User: How can a binder cover oily side chains without stranding the charged and polar groups beside them? That is the problem at this site on the stage 0 sporulation protein A homolog from Eubacteriales.

The target is: MIDAKYILVVEDNDKNLRLLKDFLESQGYTVQAAKSGRECLDLAAACNPGLILMDIQMPDIDGITVTNLLKKEEKTAQIPIVAITAMVMKGDKERILQSGCDGYLEKPVKFDLLLEMVQKWF

The starting minibinder is: GSEFLSPEERKYREAFIILQMQLSYLKVQAGEIPEVKPKLKELEDLLKEFEKNPNDAGILDRAEKVVDEITELMKKLAQ

Predicted complex (target, then binder):
């Protein structure tokens, strides 16, 4: 049985990743985790998640670049991507959305808003 | 924000962000539980105090303990 209804959470900070994963699982979602942009690319291509929650600021590949790569590949181009970021100057939000991200959340993540965003795109 | 945070100040800021997320998580999961409400208020007040004293690791340490206390309380109430 193919389960295309899982959420891929991309976050390099272990505590933050665990908190996001635990919350989403408590809400009934199946969740996989990626701790780097490379891992995100590999898992998205291999497992075809229904939604990606992408921390934009990662040490290996920034999330804007990862988003561009995913949107260029036919197999992953249709996956919704919601960006998560720690601090956004004026103009950064526009750049994130113009990169192909479908939604946007600021850190610290408000979990009621996270749930609304997941319900919208998943 | 300050663009020239030391490595130690960045560590405190990262911990602060995680604690703010934990507060939000706990408010959604347990915010209406009367036994939890005073501890959520304490956590919220500690984080406001940290904003005024962002190099005081003691505030962050106490906040982490309050998170642990809430978690333990929720486990006991679920039994």
């Amino acid at each position: 049985m193919i389960d295309a209804k899982y959420i891929l959470v991309v976050e390099d900070n272990d505590k933050n990743l665990r908190l996001l994963k635990d919350f989403l699982e408590s809400q009934g979602y199946t969740v996989q985790a990626a701790k780097s942009g490379r891992e995100c690319l590999d898992l998205a291509a291999a497992c075809n998640p229904g939604l990606i929650l992408m921390d934009i600021q990662m040490p290996d590949i920034d999330g804007i670049t990862v988003t561009n790569l995913l949107k260029k590949e036919e197999k992953t181009a249709q996956i919704p991507i919601v960006a998560i970021t720690a601090m956004v100057m004026k103009g950064d939000k526009e750049r994130i959305l113009q990169s192909g991200c479908d939604g946007y959340l600021e850190k610290p993540v408000k979990f009621d808003l996270l749930l609304e965003m997941v319900q919208k795109w998943f | 924000g300050s663009e020239f945070l030391s490595p130690e100040e960045r560590k405190y800021r990262e911990a602060f962000i995680i604690l703010q997320m934990q507060l939000s998580y706990l408010k959604v999961q347990a915010g209406e539980i009367p036994e939890v409400k005073p501890k959520l208020k304490e956590l919220e007040d500690l984080l406001k105090e940290f904003e005024k004293n962002p190099n005081d690791a003691g505030i962050l340490d106490r906040a982490e303990k309050v998170v642990d206390e809430i978690t333990e309380l929720m486990k006991k109430l679920a039994q």

Expert: It begins by laying its first helix across target L19, L20, F23, P108, V109 and F111, near the polar K15 and N16. Every structure and outcome here is a computer prediction, unconfirmed by experiment.

User: Would making I17S, M21T and Y25F in the first round improve the starting design?

Expert: No, a large setback is predicted. Binder I17 touches target P108, M21 reaches L19, L20 and their neighbours, and Y25 meets F23 and F111. The variant cannot be placed reliably. Lost hydrophobic bulk is a plausible cause, but no swap is isolated.

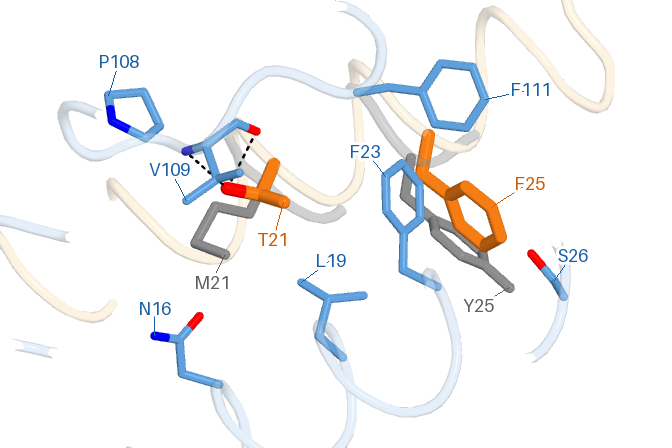
M21T and Y25F, with old side chains gray, new ones orange, and target residues including L19, F23 and F111 blue. In every panel, a dashed line is a polar contact in that particular model; the text goes by what most predictions agree on, which may be fewer bonds.

User: Does I17T with V28A reduce affinity?

Expert: Yes, predicted affinity falls. Binder I17 rests against target P108 and V28 against F23 and F111, while the variant has no dependable pose. Both swaps remove carbon, probably leaving that oily surface less covered.

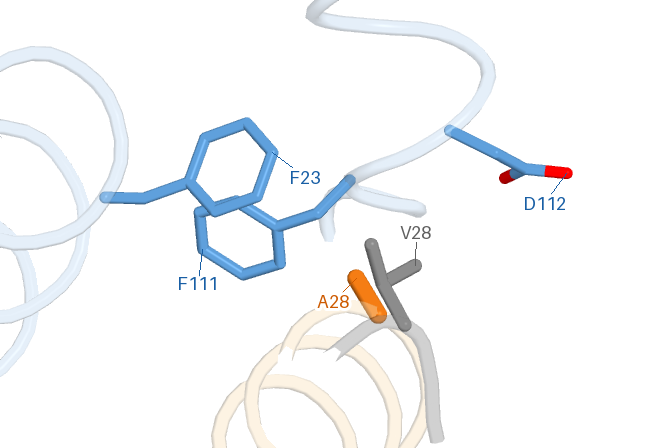
V28A near target F23, F111 and D112.

User: How does T71L look for binding?

Expert: Unremarkable, with predicted binding about unchanged. In this pose, neither threonine nor leucine at this spot on the binder's third helix keeps contact with the target. The starting sequence remains the working design.

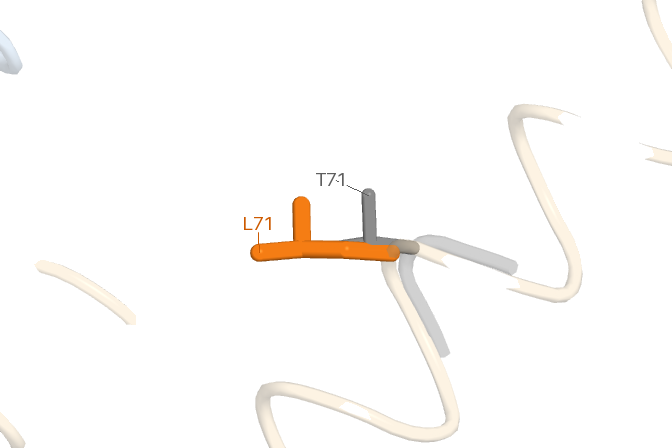
T71L, with no target residue close enough to draw.

User: Tell me if I18D with Y25L compromises binding.

Expert: It doesn't; predicted binding strengthens, and both swaps enter the working design. Binder I18 only leans on target K15, whereas D18 hydrogen-bonds to N13 and N16 and forms a salt bridge with K107. L25 keeps the tyrosine's contacts with target L19, F23 and F111 and adds L20.

The pose also shifts. Binder Q22 gains a hydrogen bond to target N16 and L26 reaches L19, while S24 loses its bond to the F111 backbone. Each new side chain suits its surroundings, but the credit is shared.

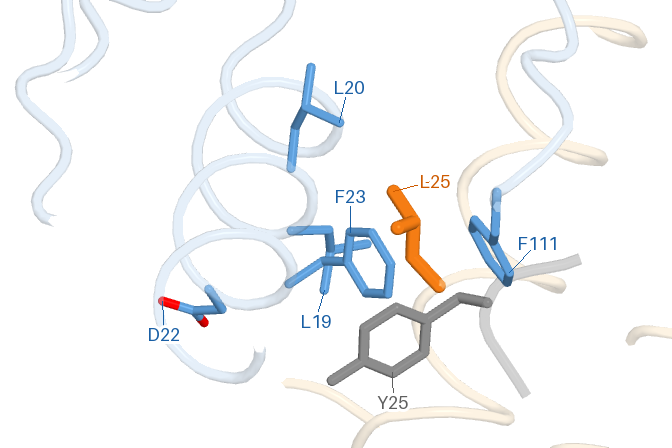
Y25L among target L19, L20, F23 and F111.

User: For L25F, which way does binding move?

Expert: No real change is predicted. Phenylalanine keeps target L20, F23 and F111, trading L19 for V109 and L114. The hollow seems to accept either hydrophobic side chain, and L25 stays.

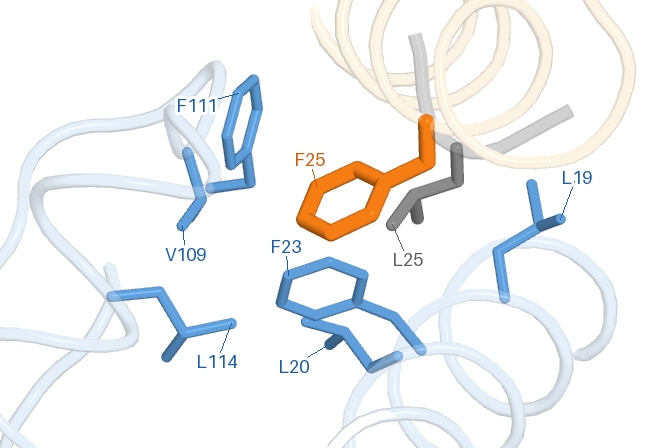
L25F with target L19, L20, F23, V109, F111 and L114.

User: Is M21R harmful or helpful to the complex?

Expert: Very harmful, by prediction. Binder M21 nestles among target L20, K107, P108 and V109, and no trustworthy pose emerges with arginine. It would probably bury a positive charge in oily surroundings, close to a lysine.

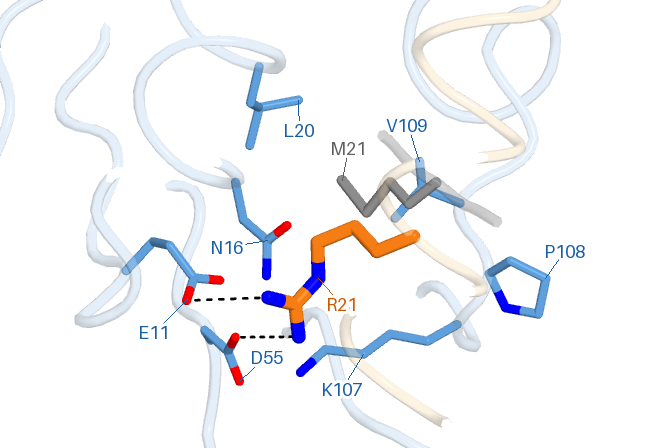
M21R near target L20, K107, P108 and V109.

User: Would adopting Q22E and L26Q improve the working design?

Expert: No, the model indicates a large setback. Binder Q22 hydrogen-bonds to target N16 and touches K15 and L19, while L26 also covers L19. The variant's placement is uncertain. Both swaps add polarity beside that leucine, and either could be responsible.

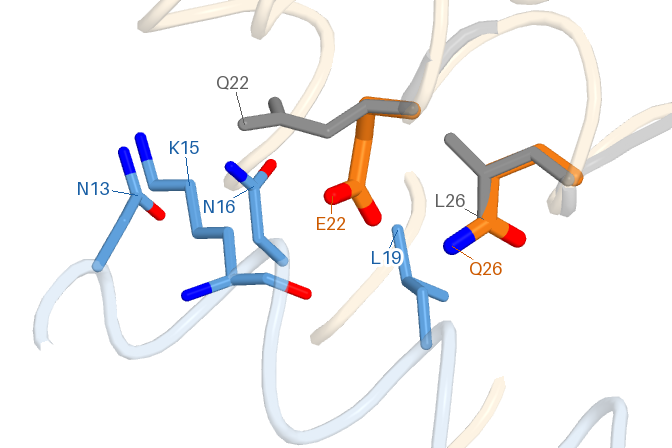
Q22E and L26Q, laid onto the earlier design's pose, near target K15, N16 and L19.

User: Does L25E reduce affinity?

Expert: Yes, expected affinity drops sharply. Binder L25 sits among target L19, L20, F23 and F111, and glutamate yields no convincing complex. A carboxylate there would likely shed water without finding a polar partner.

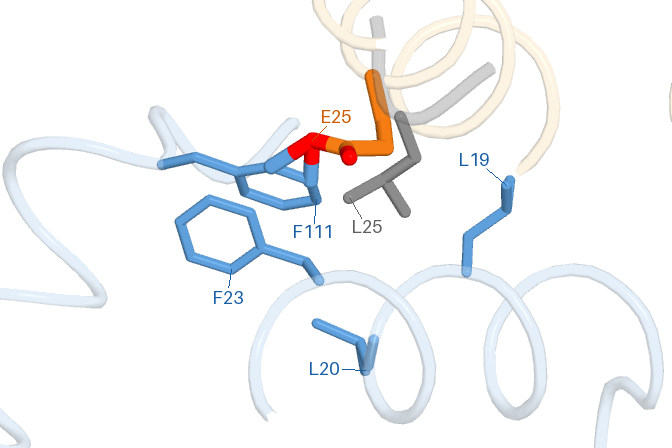
L25E facing target L19, L20, F23 and F111.

User: How do S2G and L26T look together?

Expert: Poor; modelled binding deteriorates. Binder position 2, in a loop, has no lasting target contact either way. T26 only grazes target L19, which leucine covers, and binder E64 loses its backbone hydrogen bond to K15. Thinner cover of L19 is the likelier cause, though it is not isolated.

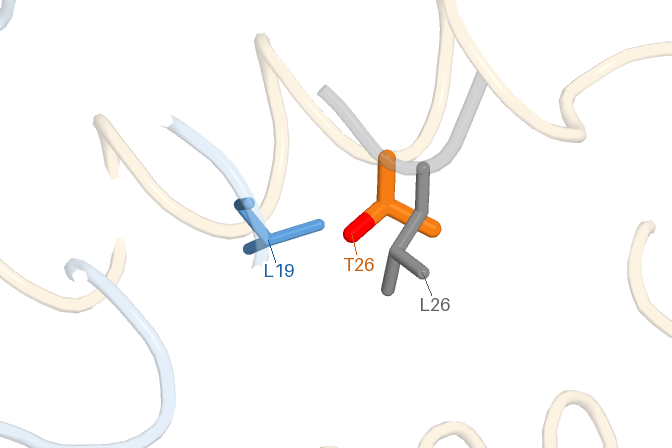
L26T beside target L19.

User: Tell me if D18N compromises binding.

Expert: Yes, predicted binding is compromised. Asparagine still hydrogen-bonds to target N16, but the bond to N13 goes and the K107 salt bridge becomes a hydrogen bond. With the shapes so similar, the negative charge appears to matter.

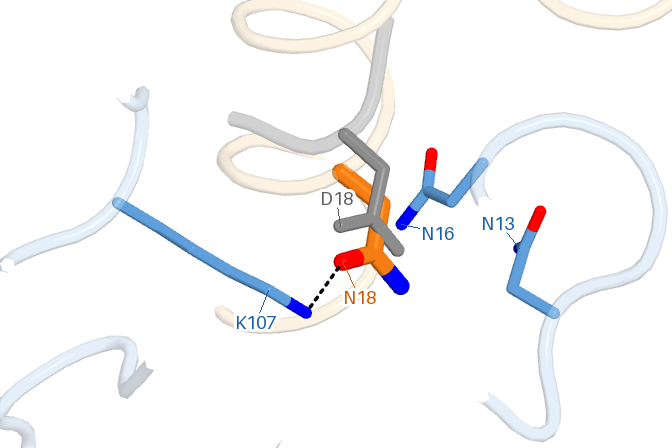
D18N with target N13, N16 and K107.

User: For E14Q, what is the direction of any change?

Expert: Essentially none is predicted. Binder E14 just brushes target Q57, and glutamine brushes Q57 and K107. Such light contact suggests this charge contributes little, and E14 stays.

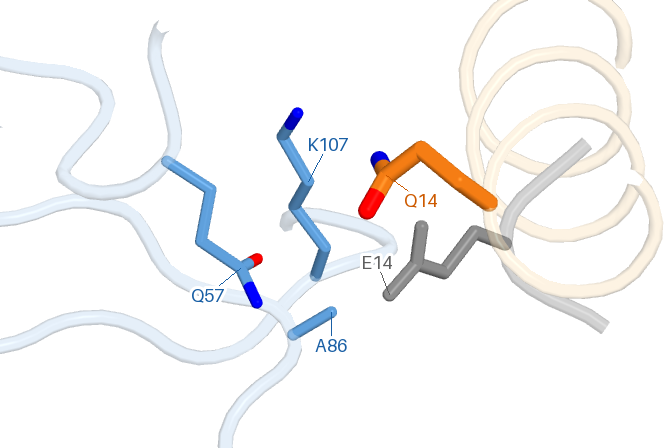
E14Q near target Q57, A86 and K107.

User: Are Q22D, L25Y and V28I together harmful or helpful?

Expert: Very harmful in the model, with no reliable pose. Aspartate may be too short for binder Q22's bond to target N16, while the other swaps add bulk against F23 and F111. The starting design accommodates Y25, so tyrosine cannot simply be blamed.

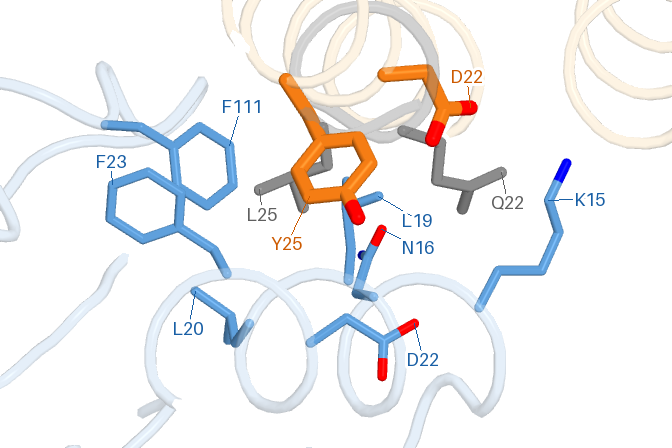
L25Y and Q22D near target N16, L19, F23 and F111.

User: Would S24P improve the working design?

Expert: No, it is a predicted setback. Serine and proline both touch target F111, but binder E64 loses its backbone bond to K15. Proline lacks the amide hydrogen that a helix needs, so it may distort the binder's first helix.

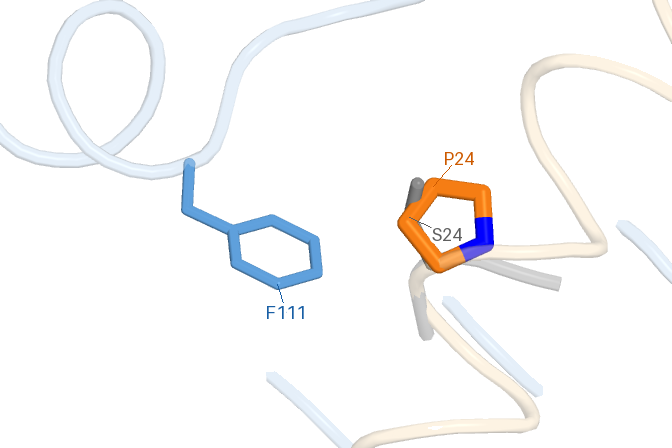
S24P beside target F111.

User: Does L25V reduce affinity?

Expert: Yes, computed affinity falls steeply. Leucine's fit against target L19, L20, F23 and F111 gives way to an uncertain pose. Valine is oily but shorter, and less suited to a helix. Since phenylalanine is tolerated, reach probably matters as well as hydrophobicity.

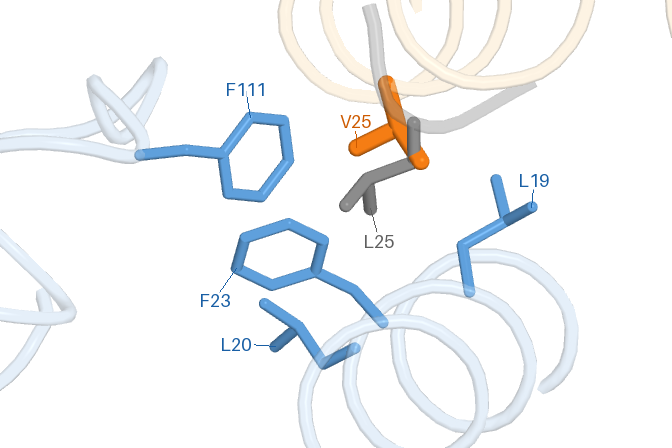
L25V facing target L19, L20, F23 and F111.

User: How does E64I look?

Expert: Poor, with weaker binding predicted. E64, on the binder's third helix, makes a backbone hydrogen bond to target K15, which isoleucine hardly reaches. Losing an acid near that lysine may loosen the contact.

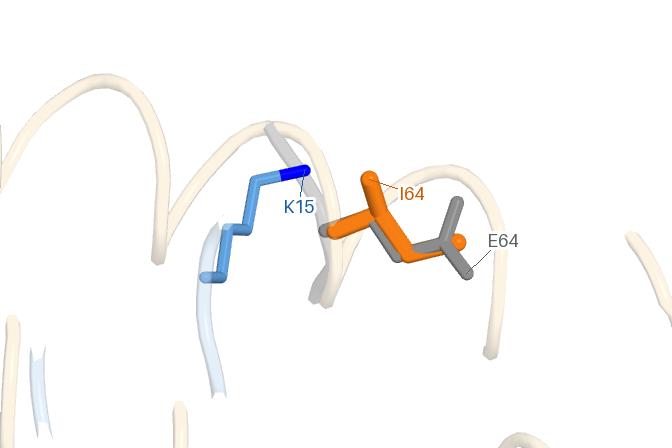
E64I near target K15.

User: Tell me if T71L compromises binding in the current working design.

Expert: It doesn't; predicted binding strengthens greatly, and the swap is kept. Threonine has no stable target contact, but leucine lies against target K15, R18 and L19, whose carbon chains offer oily surface. The same swap is neutral in the starting design, so the pose shift accompanying I18D and Y25L probably brings this patch within reach.

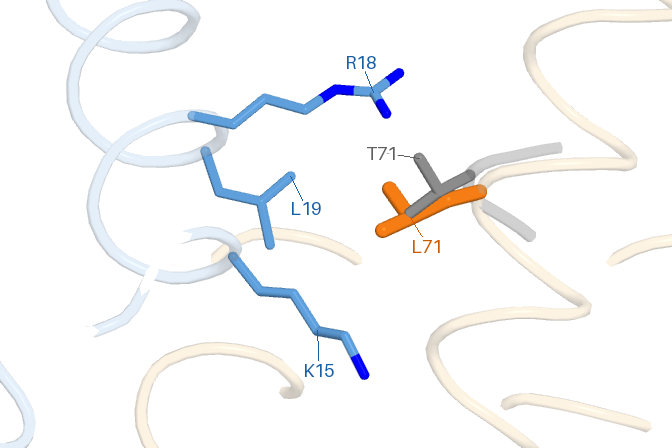
T71L with target K15, R18 and L19.

User: For Q29L, which way does binding move?

Expert: Upward in the prediction, and L29 joins the working design. At the end of the binder's contact strip, glutamine hydrogen-bonds to the backbone of target L19. Leucine instead presses against L19 and D22, while binder M21 loses touch with V109. The added cover apparently outweighs those losses.

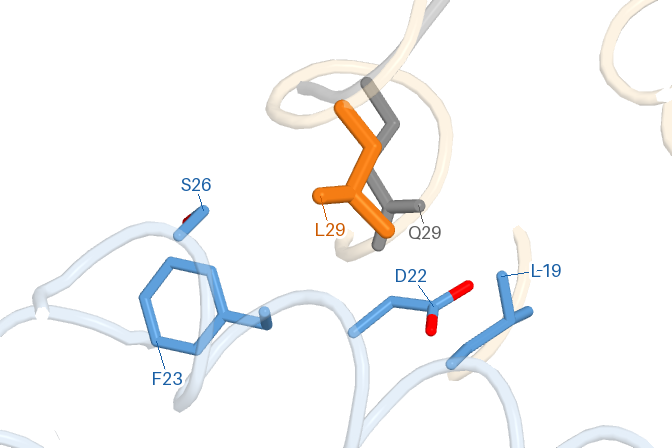
Q29L near target L19, D22, F23 and S26.

User: Is E64D harmful or helpful?

Expert: Neither; it is modelled as roughly neutral. Aspartate keeps the backbone bond to target K15 and adds a salt bridge with it. The contacts don't explain why that brings no gain, and E64 stays.

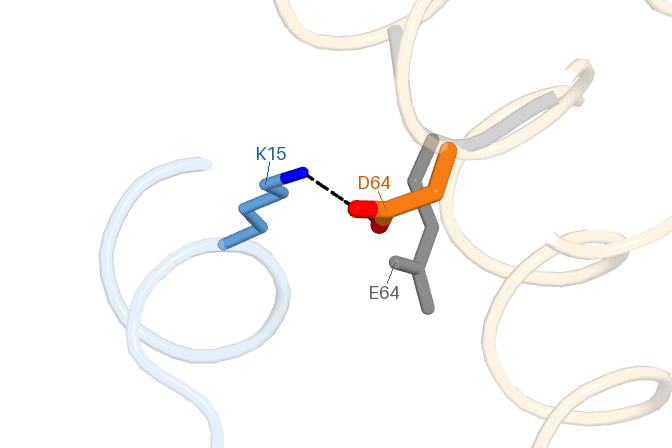
E64D beside target K15.

User: Would adopting E14Y, V28F and L71M improve the working design?

Expert: Yes, an improvement is predicted, and all three are kept. Binder E14, by now hydrogen-bonded to target Q57, becomes a ring lying against Q57, A86 and V88. F28 meets target F23 and F111, as valine does. L71 at this stage touches only target K15, while methionine also reaches R18 and L19. Binder R10 and R13 gain contact with target M89 and V88, respectively. Broader coverage probably helps, but no swap can be singled out.

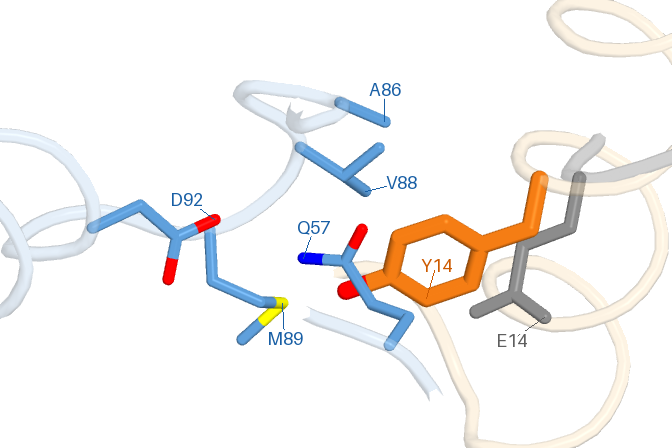
E14Y near target Q57, A86, V88 and M89.

User: Which design comes out best overall?

Expert: That one, carrying E14Y, I18D, Y25L, V28F, Q29L and T71M. Its interface is modelled with confidence, and its predicted binding is far better than the start's.

Its sequence is: GSEFLSPEERKYRYAFIDLQMQLSLLKFLAGEIPEVKPKLKELEDLLKEFEKNPNDAGILDRAEKVVDEIMELMKKLAQ

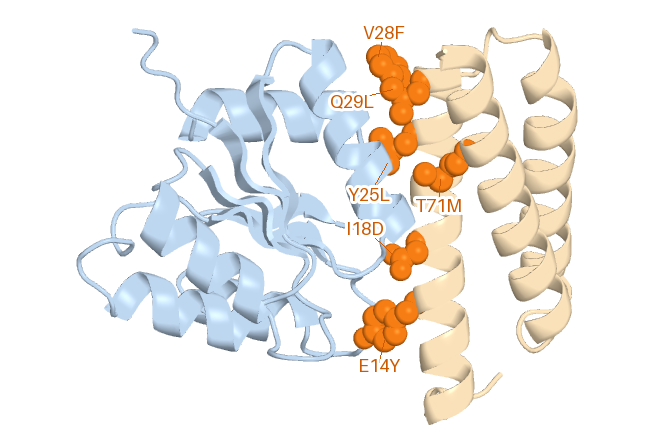
The whole final complex, with the target pale blue, the binder pale orange, and side chains that differ from the start as orange spheres.

User: What does this target want from a binder?

Expert: The predictions favor an oily face on the binder's first helix: methionine at 21 against target L20, P108 and V109, leucine or phenylalanine at 25 toward F23 and F111, and leucines at 26 and 29 over L19. On the third helix, leucine or methionine at 71 covers target K15, R18 and L19, provided the pose allows it. Aromatics at binder 14 and 28 are supported only as part of a combined change.

Along the polar rim, they favor binder aspartate at 18 for target K107 and N16, an acid at 64 near K15, and, less certainly, glutamine at 22 for N16. They disfavor arginine at binder 21, glutamate or valine at 25, proline at 24, and combinations that shrink the oily side chains or make them polar.